A tyrosine on a helix of the target, a DUF7674 domain-containing protein from Pirellulaceae, lay against the first light-chain loop of the starting antibody Fv. All structures and effects described here came from a structure prediction model, and real binding may differ.

Target sequence: MIDRAEMMQAIVSSCPAFAADYDAFVAEWKDESEIPYYLALGGFAQYVISLLETADRLRLQAAFEMIERLHIEGDKYVREAATTGILESLQNTSLHSQTKPDQFLEFLRPVSLRYWRKLEEFWEKGTIITDD

Starting Fv: VH: QVQLTESGPGLVAPSQSLSITCTVSGFSLTSYDVHWVRQPPGKGLEWLVVIHDNGNEDYNSALKSRLSISKDNSKSQVFLKMNSLQTDDTAMYYCARGKTLDYWGQGTTLTVSS VL: DIELTQSPATLSVTPGDSVSLSCRASQSSKEFLHWYQQKSHESPRLLIKYIKYRNSGIPSRFSGSGSGTDFTLSINSVETEDFGMYFCQQGRFNPLTFGGGTKLEIK

Co-folded model of the target and the binder:
């Protein structure tokens, strides 16, 4: 299982073009015993949005395969972080300049797509997001 | 070196509009969000609106029908407009920087009174 | 809207005492919980960001902790300049919301 201590390294290993941004983030937080994981996941979400902006389909596919793996192989913390840290950020229209969240639909794998839809329902109706 | 300064009308009659300006220095409006937050006398803080570095805007939904925000990046200015003022809009109005509100202006007082 | 409930409303202490201020959120704010100090006639000042990280220039006697819905600001050995209001703020959900505050005052 992927736990919170392994989560970010697993992301960087699958998405090596994110490594420079992640390394800069880690250096900023080098004096702390634990990085703020949801802030780091926000950085990954911005990286994924940038791939959409440049139409980098191969890296988009790798990113969403990694997100799917976090939903399948992650512990409870990591599964929730994939949903409320990554997918929620990708749906945030304020992070998009010339792109829209719906453009990610073609890249979402089956488990991540279910959580993506649960997030949409949460924003519309206030429905609580439950783990499958 | 980072500084935000609010300027506004001070006193406004009910039903009229507020226009206030946040002038910033020491950072670029293309690199940081700017928020508006108000504080009624002797009370807590209420978030109003943000304009993001990319120009996108997010509003407190309870006030959205009365608020608009804009900015001029070249003048380092952020503008807040609030319509249909009532006496309970009386407050100190602050602008603040970033996702964590790490720098605040000194505030400008708005009094809504006939 | 996410309600942030701060307790106690007032905390009376002698300089040198160590104190804890509570903030409880009606829904999880994840790591998006920040603490501000506001002294009389001053603007708020960011103390702690993302639950536990001190802002630049904040003394080490301030610390934050918690997770999910329950958060704490701790002040070890309160100094005379620490008296004033303390607010928590959540940044996860629109509208961004602040707690009602805790007044730290001299006994």

The antibody's heavy chain (HC) and light chain (LC) were each numbered sequentially. LC Lys30, Glu31 and Phe32 gathered around that tyrosine, target Tyr38, while CDR-L2 reached the target loop around Glu34 and CDR-H2 met the one around Ser94. Each step mutated the best design so far, the baseline, and was compared with it.

The first step changed HC aspartate 53 to lysine and LC lysine 30 to isoleucine, for a large predicted loss. LC Lys30 had rested against target Tyr38 and Thr84 and formed a salt bridge with Glu80, whereas HC Asp53 had no lasting contact. The variant could not be placed reliably, and neither mutation could be blamed alone.

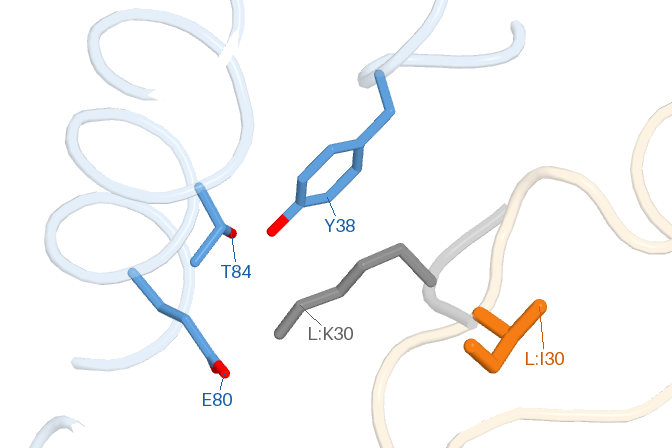
LC lysine 30 (gray) to isoleucine (orange), overlaid on the baseline pose, with target Tyr38, Glu80 and Thr84 (blue). Only one of the repeated predictions is pictured each time, with dashes for its possible hydrogen bonds; the text follows the consensus of the predictions, so the two can differ.

The second step combined HC leucine 101 to methionine, LC lysine 30 to isoleucine and LC glutamate 31 to isoleucine. Predicted affinity decreased sharply. HC Leu101 had made no steady contact, but LC Glu31 had touched target Pro36 and Tyr38 and hydrogen-bonded to the backbone of Tyr37 and Tyr38. Removing those bonds along with the neighbouring salt bridge may have been costly, though no dependable structure emerged.

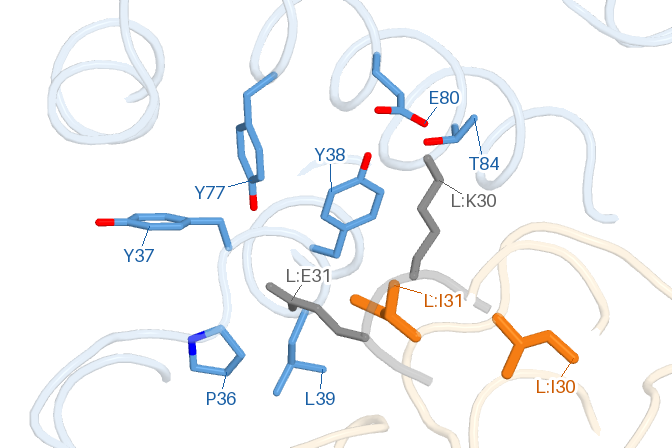
LC lysine 30 and glutamate 31, each to isoleucine, with target Pro36, Tyr37, Tyr38, Glu80 and Thr84.

With LC phenylalanine 32 to isoleucine, the antibody was less likely to bind, by the model. The ring had leaned on target Tyr38, and its replacement left the binding geometry uncertain. A flat aromatic face probably suited that spot better than a smaller, branched side chain.

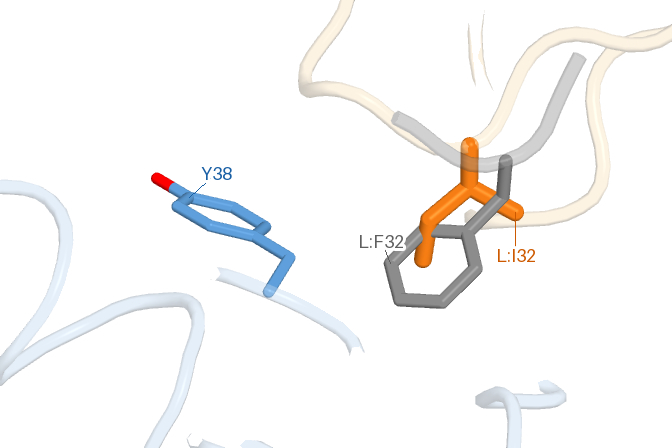
LC phenylalanine 32 to isoleucine, beside target Tyr38.

Next came HC histidine 52 to glutamine, HC aspartate 58 to phenylalanine and LC glutamate 31 to valine, and the predicted effect was strongly negative. Both HC residues had hydrogen-bonded to target Ser94, so polar contacts were disturbed on both chains at once. No trustworthy pose resulted, and the contributions could not be separated.

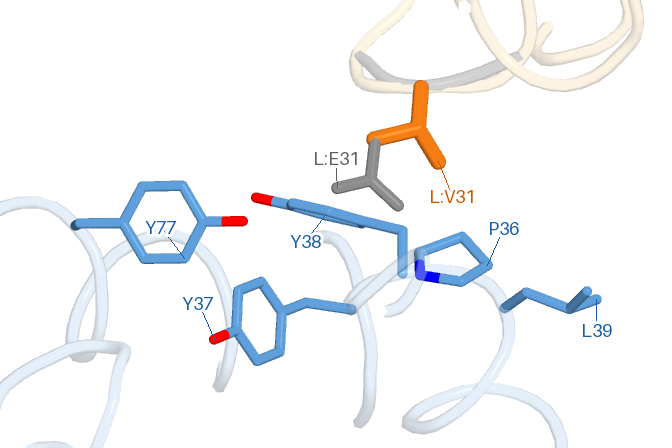
LC glutamate 31 to valine, overlaid on the baseline pose, with target Pro36, Tyr37, Tyr38 and Leu39.

Mutating HC asparagine 56 to arginine brought a predicted loss. The asparagine had nestled against target Ser94 and hydrogen-bonded to the backbone of Thr93, Ser94 and His96. A short amide can both donate and accept such bonds. The long, charged arginine presumably could not match that fit, although its position remained unresolved.

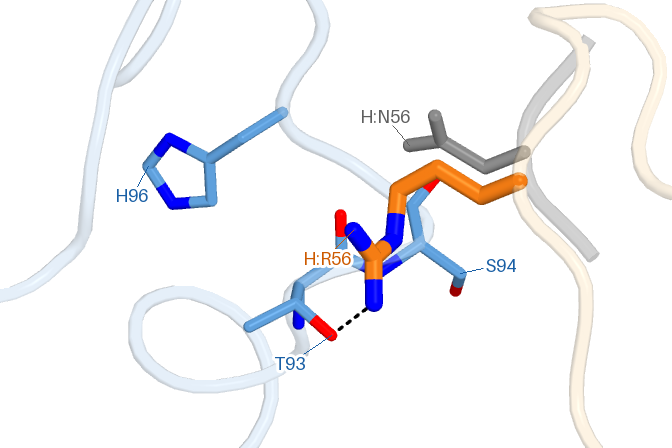
HC asparagine 56 to arginine, with target Thr93, Ser94 and His96.

The sixth step, LC glutamate 31 to leucine, made the design much less likely to bind, by the model. No clear arrangement was found for the complex. Leucine's side chain cannot accept hydrogen bonds, so this single mutation suggested that the glutamate's hold on the target backbone mattered in the starting design.

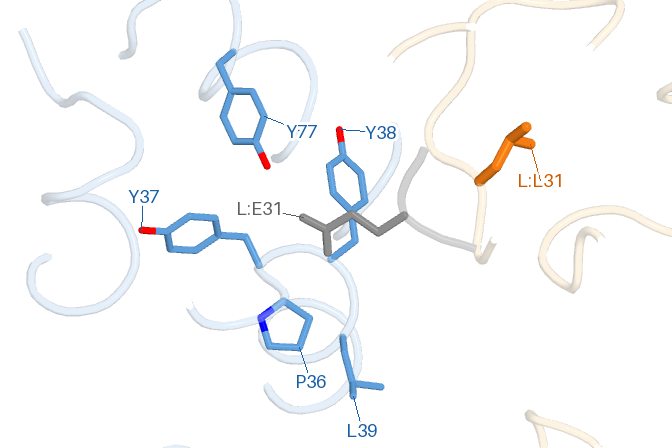
LC glutamate 31 to leucine, overlaid on the baseline pose, with target Pro36, Tyr37, Tyr38 and Leu39.

LC lysine 30 to serine, tyrosine 53 to methionine and phenylalanine 93 to methionine together produced a large predicted loss. LC Tyr53 had lain against target Trp29, Glu32 and Pro36 and bonded to the Glu34 backbone, while LC Phe93 had met target Phe122. Giving up these rings and the salt bridge to target Glu80 may explain why the model settled on no pose.

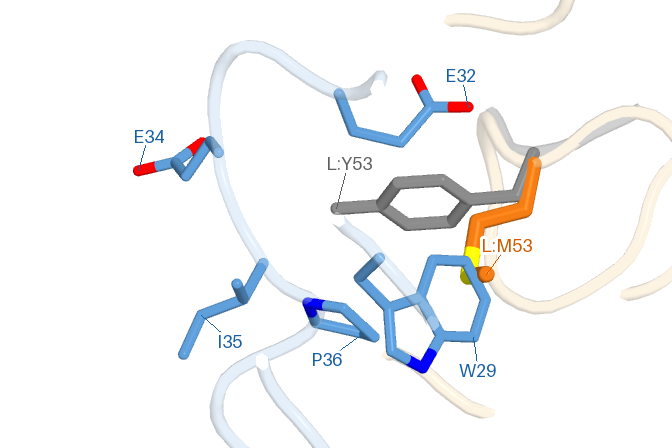
LC tyrosine 53 to methionine, overlaid on the baseline pose, with target Trp29, Glu32, Glu34 and Pro36.

The eighth step paired LC serine 29 to valine with LC lysine 30 to isoleucine. The modelled interface improved, and both mutations entered the baseline. LC Ile30 kept the packing against target Tyr38 and Thr84 without the salt bridge, and LC Val29, like the serine, made no steady contact. LC Glu31 exchanged its contacts with target Pro36 and the backbone for a hydrogen bond to Tyr77. Since LC Ile30 had also appeared in losing variants, its companions seemed to matter, with the valine perhaps shaping the loop.

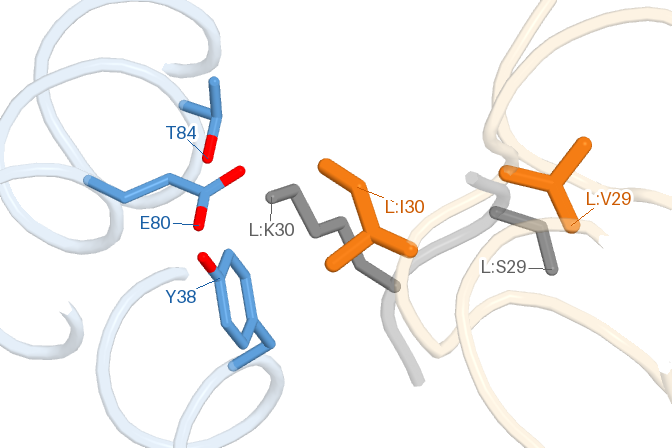
LC serine 29 to valine and lysine 30 to isoleucine, with target Tyr38, Glu80 and Thr84.

After HC aspartate 53 to lysine, HC lysine 99 to glutamate and LC leucine 96 to serine, predicted affinity increased, and all three were carried forward. None of the old residues had consistently touched the target. HC Lys53 now grazed target Gln46, HC Glu99 brushed target Leu39, and LC Ser96 found no steady partner. Such faint contacts did not explain the gain.

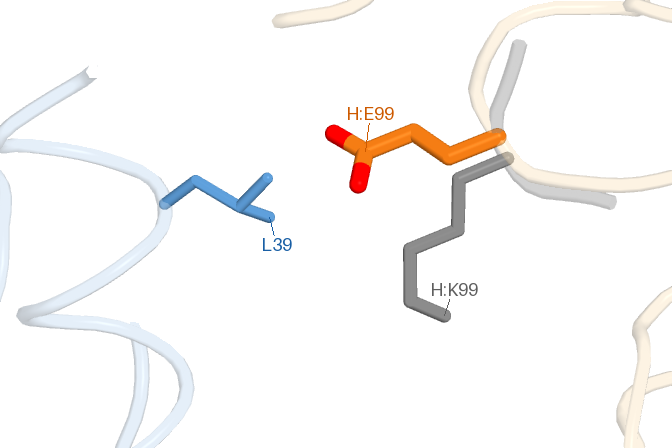
HC lysine 99 to glutamate, near target Leu39.

The tenth step changed LC tyrosine 53 to tryptophan and LC phenylalanine 93 to leucine, and the modelled interface deteriorated badly. The tryptophan still lay against target Trp29 and Pro36, but lost the contact with Glu32 and the hydrogen bonds that the tyrosine by then made to the Glu34 and Ile35 backbone. The leucine touched target Phe122 and Trp123, as the phenylalanine had. The missing hydroxyl was a plausible cause, though poorer packing by leucine could not be excluded.

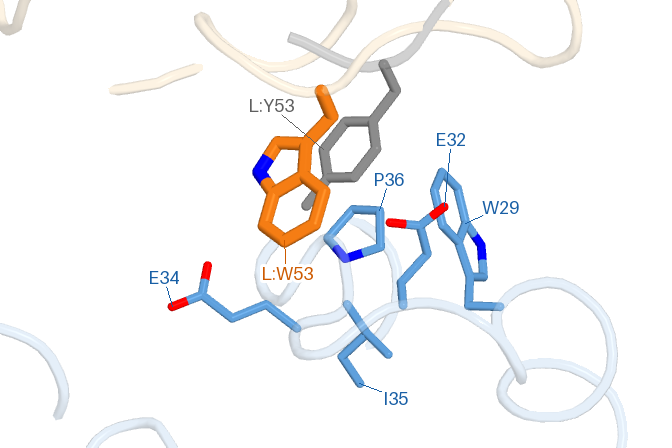
LC tyrosine 53 to tryptophan, with target Trp29, Glu32, Glu34, Ile35 and Pro36.

For LC tyrosine 53 to isoleucine alone, the predicted effect was negative. Isoleucine reached target Trp29 and Pro36 but gave up Glu32, Glu34 and the backbone bonds. New packing appeared elsewhere, while LC Lys52 came close to the like charge of target Arg4. This loop seemed to prefer a ring tipped with a hydroxyl over hydrophobic bulk alone.

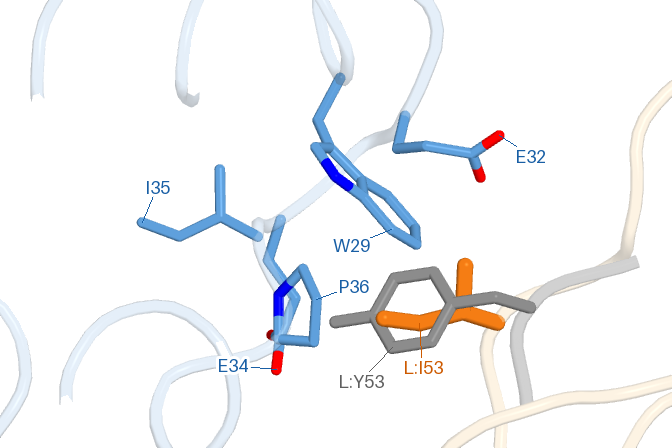
LC tyrosine 53 to isoleucine, with target Trp29, Glu32, Glu34, Ile35 and Pro36.

Combining LC glutamate 31 to phenylalanine with LC lysine 49 to leucine decreased predicted affinity steeply. The glutamate had touched target Tyr38 and bonded to Tyr77, and the framework lysine had rested on target Trp29. Without a credible pose for the variant, the cause remained open.

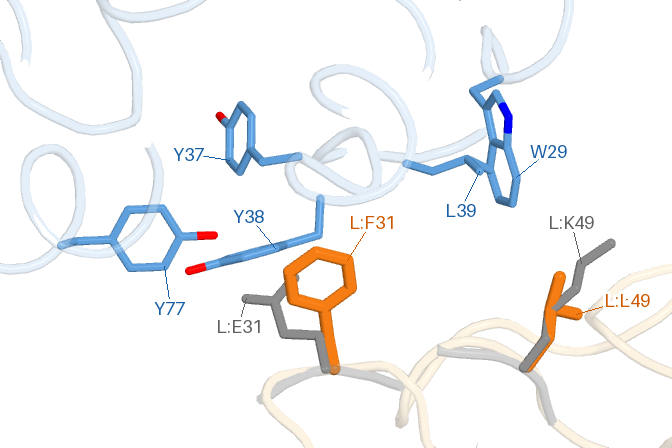
LC glutamate 31 to phenylalanine and lysine 49 to leucine, overlaid on the baseline pose, with target Trp29, Tyr38 and Tyr77.

The thirteenth step, LC glutamate 31 to isoleucine, gave a large predicted gain and became the baseline. The isoleucine packed against target Tyr38 and Leu39, trading the Tyr77 hydrogen bond for nonpolar contact. This apparently outweighed the lost contacts of LC Ile30 with target Thr84, LC Phe32 with target Tyr38, and LC Tyr53 with the target Ile35 backbone. Hydrophobic residues here, isoleucine included, had previously fared badly, but always alongside other mutations or while the glutamate still held the target backbone. The benefit therefore probably depended on the surrounding sequence, and perhaps on side-chain shape.

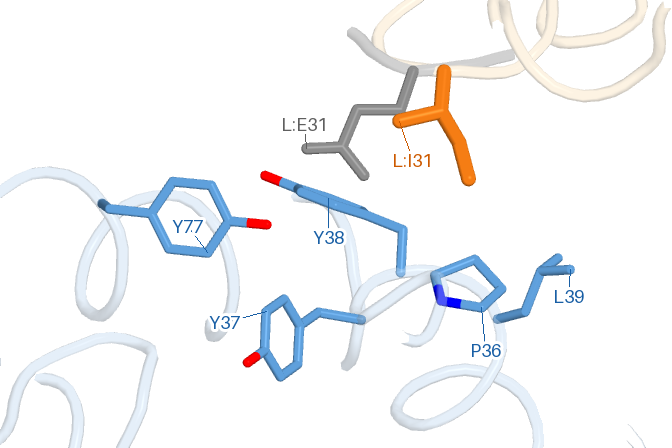
LC glutamate 31 to isoleucine, with target Tyr38, Leu39 and Tyr77.

With HC asparagine 56 to tyrosine, LC tyrosine 50 to phenylalanine and LC tyrosine 53 to glycine, the antibody was far less likely to bind, by the model. HC Tyr56 touched target Thr93 but made none of the asparagine's backbone bonds, although HC Asn54 gained one to target His96. LC Gly53 only skimmed target Trp29 and Glu32, whereas LC Phe50 preserved the contact with target Leu39. The changes at HC 56 and LC 53 were thus the likelier causes.

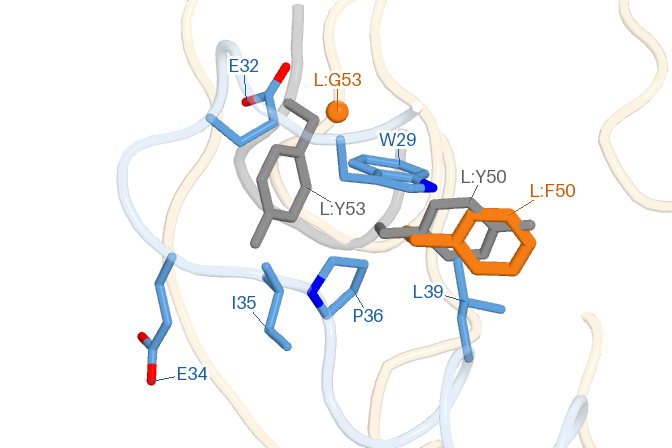
LC tyrosine 53 to glycine and tyrosine 50 to phenylalanine, with target Trp29, Glu32, Pro36 and Leu39.

The best design came from the thirteenth step and carried HC Lys53 and Glu99 with LC Val29, Ile30, Ile31 and Ser96. Its interface was modelled with confidence and represented a large predicted gain over the start.

Final Fv: VH: QVQLTESGPGLVAPSQSLSITCTVSGFSLTSYDVHWVRQPPGKGLEWLVVIHKNGNEDYNSALKSRLSISKDNSKSQVFLKMNSLQTDDTAMYYCARGETLDYWGQGTTLTVSS VL: DIELTQSPATLSVTPGDSVSLSCRASQSVIIFLHWYQQKSHESPRLLIKYIKYRNSGIPSRFSGSGSGTDFTLSINSVETEDFGMYFCQQGRFNPSTFGGGTKLEIK

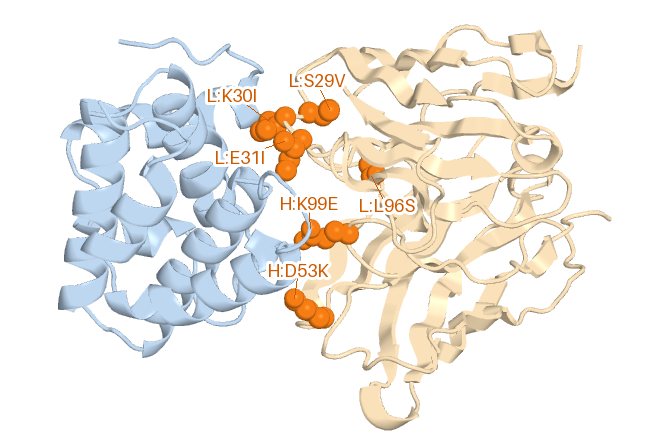
The final complex, with the target pale blue, the antibody pale orange and the mutated side chains as orange spheres.

Overall, the predictions favored nonpolar packing on the target's helical residues and hydrogen bonds to its loops. Target Tyr38 and Leu39 were best served by isoleucines at LC 30 and 31, in a loop that also held Val29 and Phe32, with LC Tyr50 alongside. The target's loops favored tyrosine at LC 53 for the Glu34 backbone and a short amide at HC 56 around Ser94, supported by HC His52 and Asn54. LC Phe93 covered target Phe122 and Trp123, and LC Lys52 and Arg92 paired with target Glu34 and Glu88, though none of these was tested alone. The predictions disfavored replacing the rings at LC 32 and 53, enlarging HC 56, and making LC 31 hydrophobic while its glutamate still bonded to the target backbone.